# Tuning an antibody Fv against a Desulfacinum anti-sigma factor antagonist

The target was an anti-sigma factor antagonist from Desulfacinum, possibly a single domain of the protein.

Target sequence: MGIRLDWNEDGAVSVAIEGRLDLETVPGIRKELLKAFKKRRPTEVVVDLEGIGRMDTAGVALLVELRNLVSGKGGSWRLERVSESVMKMLELARLDILADAGADHGRN

Starting Fv: VH: QVQLVQSGAEVKKPGASVKVSCKASGYTFAIFFMNWVRQAPGQGLEWMGLILPLIGTTNYAQKLQGRVTMTTDTSTSTAYMELRSLRSDDTAVYYCARLDDDFMLDYWGQGTLVTVSS VL: DIQMTQSPSSLSASVGDRVTITCKASQNLKDFVGWYQQKPGKAPKRLIYSVSNLASGVPSRFSGSGSGTEFTLTISNLQPEDFATYYCQQWYGLPATFGQGTKLEIK

Predicted starting complex, target first:
Amino acid sequence: MGIRLDWNEDGAVSVAIEGRLDLETVPGIRKELLKAFKKRRPTEVVVDLEGIGRMDTAGVALLVELRNLVSGKGGSWRLERVSESVMKMLELARLDILADAGADHGRN
Amino acid sequence: QVQLVQSGAEVKKPGASVKVSCKASGYTFAIFFMNWVRQAPGQGLEWMGLILPLIGTTNYAQKLQGRVTMTTDTSTSTAYMELRSLRSDDTAVYYCARLDDDFMLDYWGQGTLVTVSS
Amino acid sequence: DIQMTQSPSSLSASVGDRVTITCKASQNLKDFVGWYQQKPGKAPKRLIYSVSNLASGVPSRFSGSGSGTEFTLTISNLQPEDFATYYCQQWYGLPATFGQGTKLEIK
């Protein structure tokens, strides 16, 4: 299992992803996250990438999809503990704001 | 096998535009950045820009901003680079190249010679 | 833009020699540096990624080293097929600039 979800009492969730986030693993992780967010709509999602050993652009695509889903339902989104390699991939895709958007509740 | 096949050589007049195609096969086209790199005769390599086909985002070299457009057609796995307002110093071989997750241009097209002459 | 300055611009060497090509950057690149080989009339071919890692299929006589602002490509036991132009490229920032190239001629 490559993800762990930690909900708090305000409907915020921390999503820890561990191992590989690539073409092979993304479909399973996506399925789990979409299922979880269908059951309970988060008000804030924080994705923790410290446990990622390997990530490709399929991983970037998943992060974009999740951000769009969360933002489209009025929630807030950010990434934390992003490696330099992952940050460079995000910058190439013009998605570096995902990692810098440590926005609090009043800045959306 | 990963393969990038480019359109044929072009001869253009100054002020015209050129659109070079790059057809990809052997991999999941949408999830790899496609780059364009040019090389004037006898000169070094110049990075022009890139596109991520999945979401259509682009980054262009500042010197080409306003003259270049990169697009993709995911249904045909084809990338395109259009350079407008051509000048004689745009004469070059234009390459498409795929970026891997180690930040290497790992597969290159065969190159397309674009000659701009009056 | 990040400037990448290669030295020397060209060199001649004999089969069996050890040669070193240097790439100096205008700022710290950490490990976002790669090397390419280009033979006349052909597209560039990957050699080294992340400063020191050999790309698949590259002979072990090629090696890379460096850190910060200075990076080197070393070719030991030079072979006739190593006649080519060599380029460094950085991916620390956009535009992903190349060095100007080093032409290696075999005596």
């Amino acid at each position: 299992m490559g993800i762990r979800l930690d909900w708090n009492e305000d409907g915020a969730v921390s999503v820890a992803i561990e191992g590989r986030l690539d073409l092979e693993t993304v479909p399973g992780i996506r399925k789990e996250l979409l299922k979880a967010f269908k059951k309970r709509r988060p008000t804030e999602v924080v994705v923790d990438l410290e446990g990622i050993g390997r990530m490709d652009t399929a991983g970037v695509a998943l992060l974009v999809e999740l951000r769009n889903l969360v933002s489209g339902k009025g929630g807030s989104w950010r990434l934390e503990r992003v490696s330099e390699s992952v940050m460079k991939m995000l910058e190439l895709a013009r998605l570096d704001i995902l990692a810098d958007a440590g926005a609090d509740h009043g800045r959306n | 096998q990963v393969q990038l096949v480019q359109s044929g050589a072009e001869v253009k007049k100054p002020g015209a535009s050129v659109k070079v195609s790059c057809k990809a096969s052997g991999y999941t086209f949408a999830i790899f950045f496609m780059n364009w790199v040019r090389q004037a005769p006898g000169q070094g390599l110049e990075w022009m820009g890139l596109i991520l086909p999945l979401i259509g985002t682009t980054n262009y070299a500042q010197k080409l901003q306003g003259r270049v457009t990169m697009t993709t057609d995911t249904s045909t796995s084809t990338a395109y680079m259009e350079l407008r307002s051509l000048r004689s110093d745009d004469t070059a071989v234009y390459y498409c190249a795929r970026l891997d997750d180690d930040f290497m241009l790992d597969y290159w097209g065969q190159g397309t010679l674009v000659t701009v002459s009056s | 833009d990040i400037q990448m300055t290669q030295s020397p611009s060209s060199l001649s060497a004999s089969v069996g020699d050890r040669v070193t090509i240097t790439c100096k950057a205008s700022q710290n690149l950490k490990d976002f540096v790669g090397w390419y080989q280009q033979k006349p009339g052909k597209a560039p071919k990957r050699l080294i990624y992340s400063v020191s890692n050999l790309a698949s299929g590259v002979p072990s006589r090629f090696s890379g080293s460096g850190s910060g602002t200075e990076f080197t490509l070393t070719i030991s036991n030079l072979q006739p097929e190593d006649f080519a132009t060599y380029y460094c490229q950085q991916w620390y920032g956009l535009p992903a600039t190349f060095g100007q190239g080093t032409k290696l001629e075999i005596k």

The site combined helical residues (T57, A58, A61, E84, S85, K88, M89, E91, L92, A93 and L95) with loop residues (L23, R54, M55, D56 and R94), giving a partly hydrophobic surface interspersed with charges. Numbering is sequential along each chain; antibody residues are labelled VH or VL, and unlabelled residues belong to the target.

None of these antibodies was made or assayed, and all structures and outcomes were computed. Each step was compared with the reference, the best design up to that point.

## Step 1: VH N59A

VH N59A ranked lower than the starting design. The asparagine, in CDR-H2, had hydrogen-bonded to R94 and to the backbone of L92, whereas alanine only grazed R94. A methyl group cannot replace those bonds, which probably explains the drop.

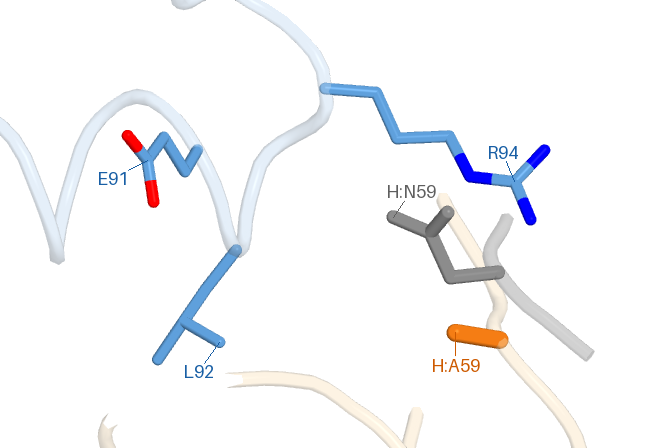
VH N59A near target E91, L92 and R94, with the old side chain gray, the new one orange and target residues blue. Only one of the repeated predictions is pictured each time, with dashes for its possible hydrogen bonds; the description keeps to bonds found in a majority of the models.

## Step 2: VH I31K

With VH I31K, in CDR-H1, the design ranked lower. Isoleucine had rested against L23, A58 and target T57. Lysine kept the backbone hydrogen bond to target T57 but packed only on A58, suggesting that a flexible, charged chain suited this largely apolar patch poorly.

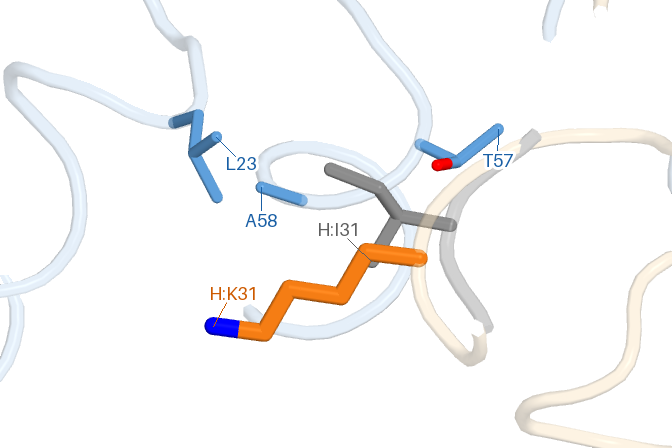
VH I31K beside target L23, T57 and A58.

## Step 3: VH D101L

VH D101L ranked higher and became the reference. Both residues at this CDR-H3 position packed against D56, so the partner was unchanged. Leucine plausibly helped by removing a carboxylate from beside another carboxylate while preserving the contact.

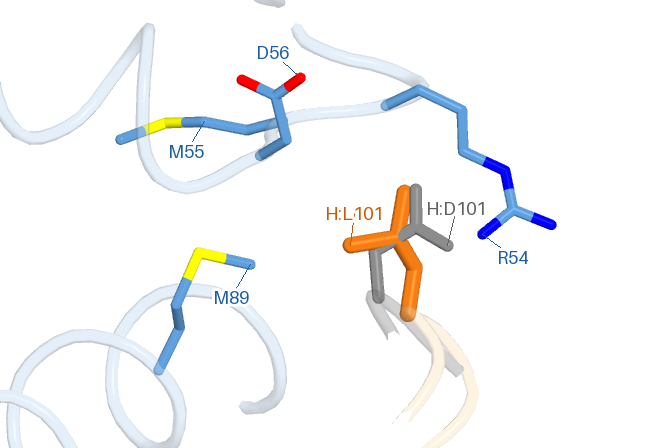
VH D101L with target R54, M55, D56 and M89.

## Step 4: VH L50F

VH L50F left the ranking about level, and the reference stayed. Phenylalanine met L92 from CDR-H2 just as leucine had. VH T57 gained packing on R94 and VH L101 on R54, but VH N59 lost its bond to the L92 backbone, so gains and losses may have cancelled.

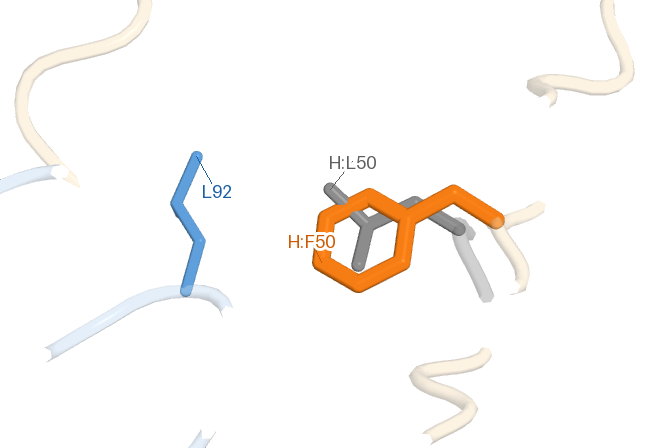
VH L50F next to target L92.

## Step 5: VH I31F

VH I31F ranked lower. In the current reference, isoleucine packed on L23 and bonded through its backbone to target T57; the ring kept both and added A58. VH F33, VH I55 and VH L101 also picked up contacts, with M89, L95 and R54 respectively. These additions did not explain the decline.

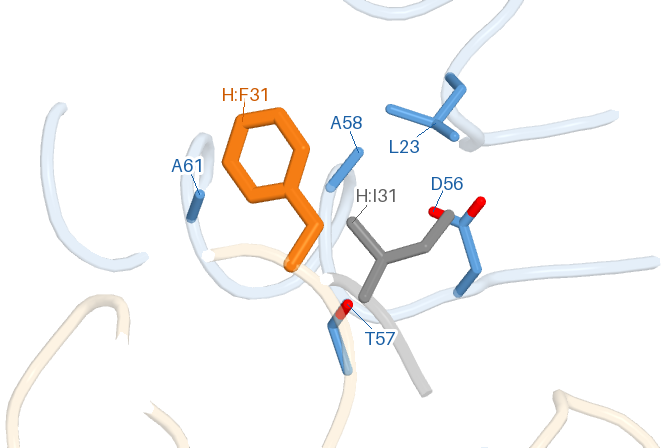
VH I31F among target L23, D56, T57, A58 and A61.

## Step 6: VH T57I and VL F32I

Together, VH T57I and VL F32I ranked lower. In CDR-H2, isoleucine gave up the threonine's hydrogen bond to the A93 backbone and lay against A93 and R94. In CDR-L1, the smaller side chain retained K88 but lost E84. Either loss could have mattered, and a new backbone bond from VL W91 to K88 evidently did not compensate.

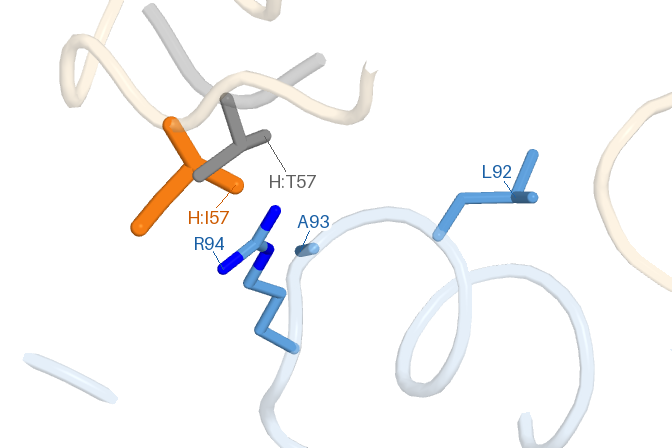
VH T57I alongside target L92, A93 and R94.

## Step 7: VH L54Y and VH L101F

The design carrying VH L54Y and VH L101F ranked lower. Tyrosine sat on A61 as the CDR-H2 leucine had, while phenylalanine reached beyond D56 to target T57 and M89. Extra aromatic bulk may have fitted awkwardly, but neither ring could be blamed individually.

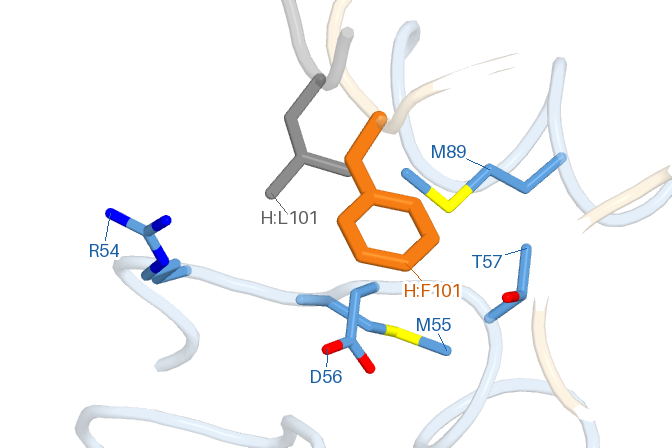
VH L101F with target R54, M55, D56, T57 and M89.

## Step 8: VH I55L and VL K30R

VH I55L with VL K30R ranked higher, and both were carried forward. Leucine in CDR-H2 only brushed L95, like the isoleucine before it. Arginine in CDR-L1 preserved the salt bridge to E84, though not lysine's packing there, and VL W91 gained a backbone hydrogen bond to K88. A guanidinium group pairs well with a carboxylate, but the improvement could not be assigned to either substitution alone.

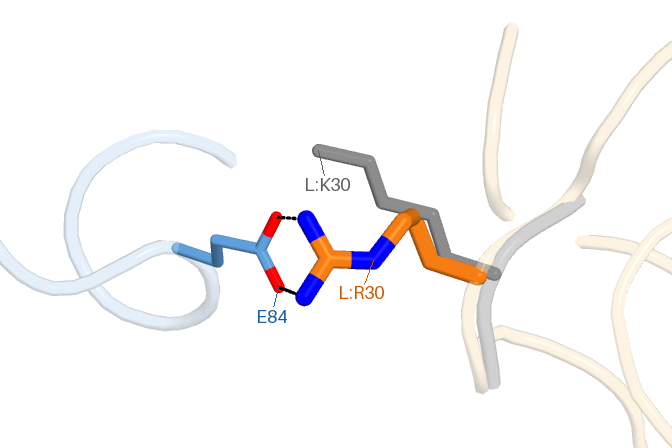
VL K30R facing target E84.

## Step 9: VH I31K

Tried on the updated reference, VH I31K ranked lower. Lysine exchanged L23 for packing on D56 while keeping the backbone bond to target T57, and the VL W91 bond to K88 disappeared. As in step 2, leaving the hydrophobic L23 was a plausible cost.

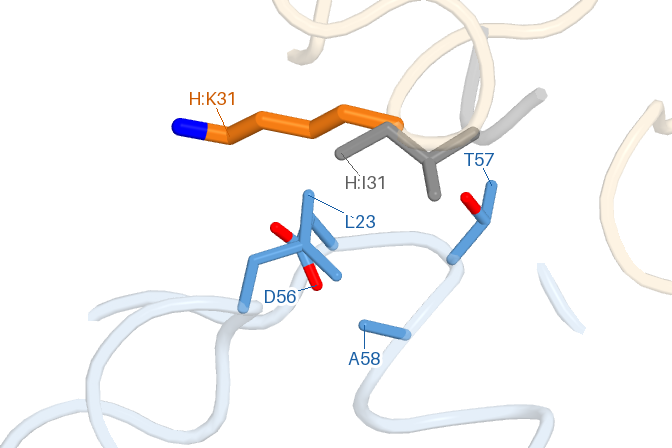
VH I31K near target L23, D56, T57 and A58.

## Step 10: VH L55D and VL Y92F

Combining VH L55D and VL Y92F ranked far lower. Aspartate lost even the marginal contact with L95, whereas phenylalanine in CDR-L3 kept the backbone bond to K88. VH T57 gained packing on R94 but lost its bond to A93, and VL W91 lost its bond to K88. A charge near the apolar L95 may have unsettled CDR-H2, although the missing tyrosine hydroxyl could also have contributed.

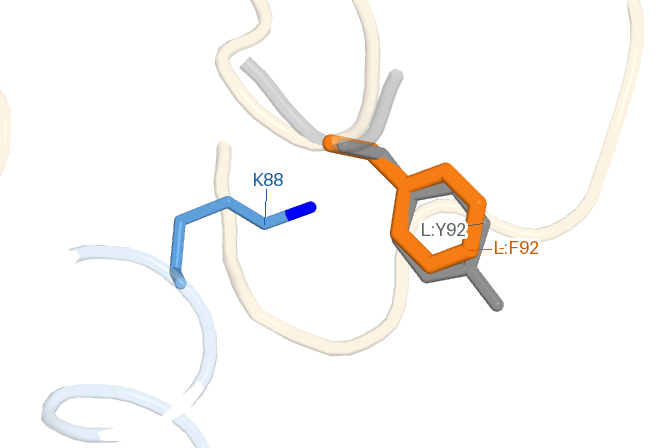
VL Y92F beside target K88.

## Step 11: VH N59R and VH F103W

VH N59R plus VH F103W ranked far lower. Arginine replaced the bonds to L92 and R94 with one to the E91 backbone, and put a positive charge close to R94. Tryptophan in CDR-H3 retained K88 and L92, added M89, and hydrogen-bonded to S85 instead of packing on it. Elsewhere, some packing was gained, but VH T28 left L23 and VL W91 lost its K88 bond. Repulsion and the missing asparagine bonds were a likely cost, consistent with step 1, though the tryptophan's share remained unknown.

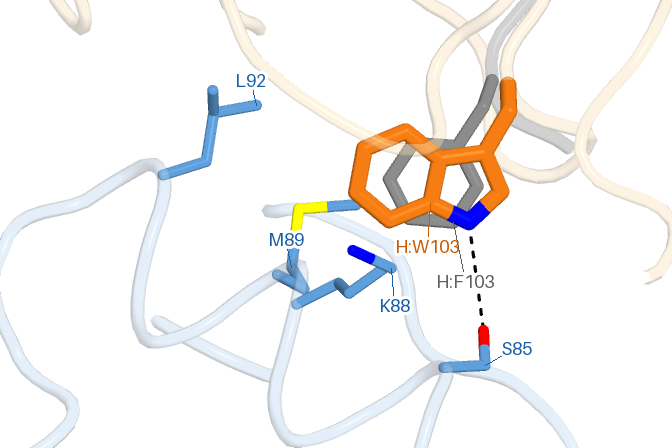
VH F103W with target S85, K88, M89 and L92, the old binder superposed on the new pose.

## Step 12: VH I31K and VL Y92M

When VH I31K was paired with VL Y92M, the design ranked far lower. Lysine now formed a salt bridge with D56, but again abandoned L23. Methionine maintained the backbone bond to K88. The fall exceeded that for lysine alone in step 9, suggesting an added cost from methionine that its contacts did not reveal.

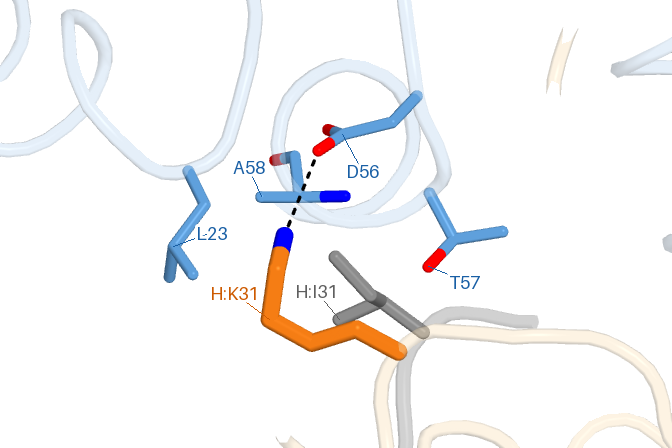
VH I31K amid target L23, D56, T57 and A58.

## Step 13: VH I31F and VH L101D

VH I31F with the reversion VH L101D ranked lower. Phenylalanine again added A58, and aspartate formed a salt bridge with R54 while still lying against D56. However, VH T57 lost its hold on A93 and VL W91 its bond to K88. The result agreed with steps 3 and 5, which had separately favored leucine and isoleucine at these positions.

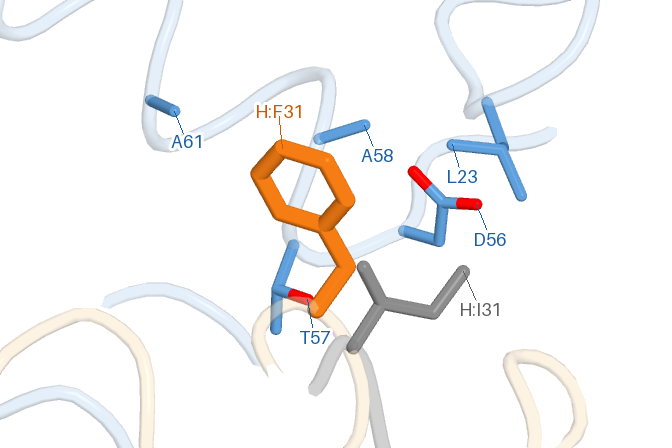
VH I31F with target L23, D56, T57, A58 and A61.

## Step 14: VH F32M and VL Y92V

VH F32M and VL Y92V together ranked about level with the reference and were not kept. The CDR-H1 phenylalanine had scarcely reached target T57, and methionine made no lasting contact. Valine preserved the bond to K88, which uses the backbone and so needs no particular side chain. An aromatic ring therefore seemed dispensable at VL 92, at least in this pairing.

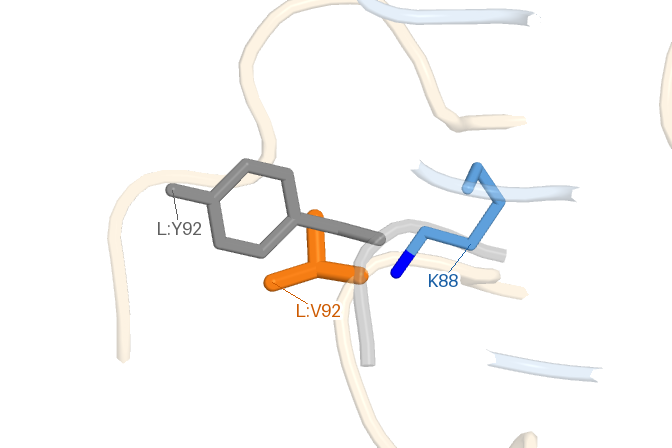
VL Y92V next to target K88.

## Step 15: VH L54M and VH L99T

The pair VH L54M and VH L99T ranked far lower. Methionine still rested on A61, but threonine in CDR-H3 lost leucine's faint contact with L92, and VH L50 also came away from L92. VH L99 may have supported the hydrophobic cluster around that residue, although a cost from the more flexible methionine could not be excluded.

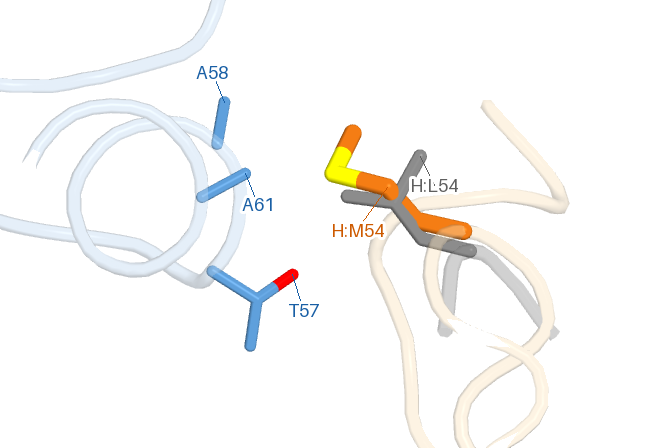
VH L54M near target T57, A58 and A61.

## Step 16: VH T57A

VH T57A ranked about the same as the reference, which was retained. Alanine stayed against A93 without the hydrogen bond to its backbone. That bond thus appeared to contribute little, and its loss alone was unlikely to explain the declines in steps 6, 10 and 13.

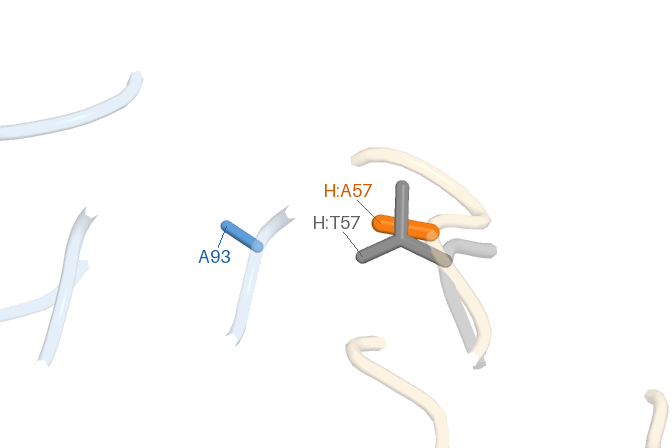
VH T57A against target A93.

## Step 17: VL R30Y and VL G93E

VL R30Y with VL G93E ranked lower. Tyrosine gave up the salt bridge and hardly reached E84. Glutamate in CDR-L3 remained as peripheral to K88 as glycine had been, forming no replacement ion pair, and VL W91 lost its K88 bond. The missing bridge was a plausible cause, but replacing glycine may also have strained the loop.

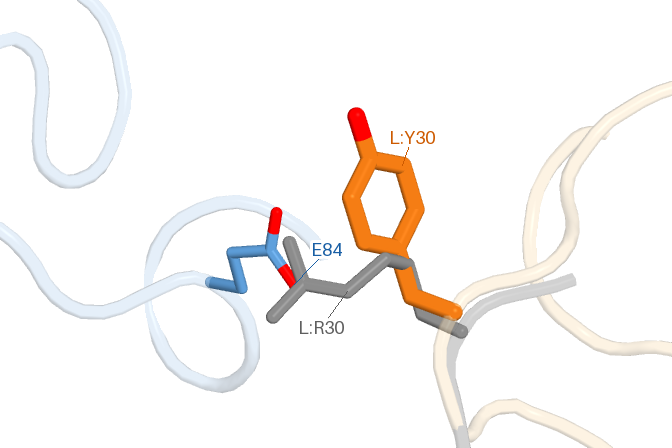
VL R30Y facing target E84.

## What this target wants from a binder

The best design came from step 8 and carried VH I55L, VH D101L and VL K30R. It ranked far higher than the start, with moderate confidence in its predicted interface.

Final Fv: VH: QVQLVQSGAEVKKPGASVKVSCKASGYTFAIFFMNWVRQAPGQGLEWMGLILPLLGTTNYAQKLQGRVTMTTDTSTSTAYMELRSLRSDDTAVYYCARLDLDFMLDYWGQGTLVTVSS VL: DIQMTQSPSSLSASVGDRVTITCKASQNLRDFVGWYQQKPGKAPKRLIYSVSNLASGVPSRFSGSGSGTEFTLTISNLQPEDFATYYCQQWYGLPATFGQGTKLEIK

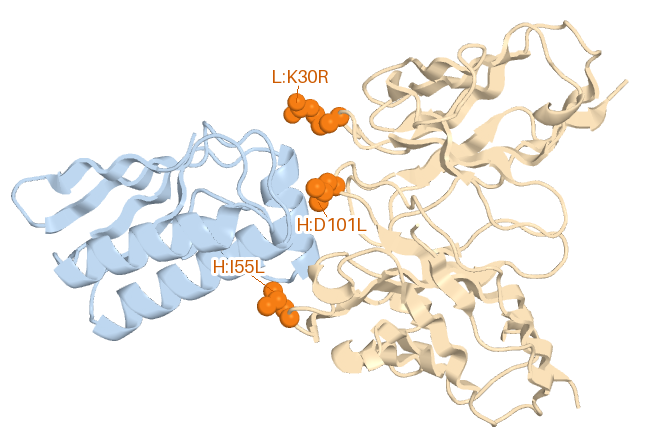
The final complex, with the target pale blue, the Fv pale orange and side chains differing from the start as orange spheres.

The predictions favored a hydrophobic cluster around L92, supplied by VH F33, VH L50, VH F103, VL W91 and VL L94, although most of these were never varied. The clearest individual preferences were isoleucine at VH 31 against L23, leucine at VH 101 beside D56, and asparagine at VH 59 bonding to R94 and the L92 backbone. Paired substitutions gave weaker support for leucines at VH 54, VH 55 and VH 99, a positive residue at VL 30 opposite E84, and phenylalanine at VL 32 across E84 and K88. Backbone bonds to target T57, K88 and R94 completed the interface, while VH 57 tolerated alanine and VH 50 phenylalanine.

The modelling argued against lysine or phenylalanine at VH 31 and an acid beside D56, and more tentatively against a positive charge near R94 or polar residues at VH 55 and VH 99. Larger rings and additional salt bridges often added contacts without raising the ranking, so the predictions favored side chains matched to the local shape and charge over those that simply touched more of the target.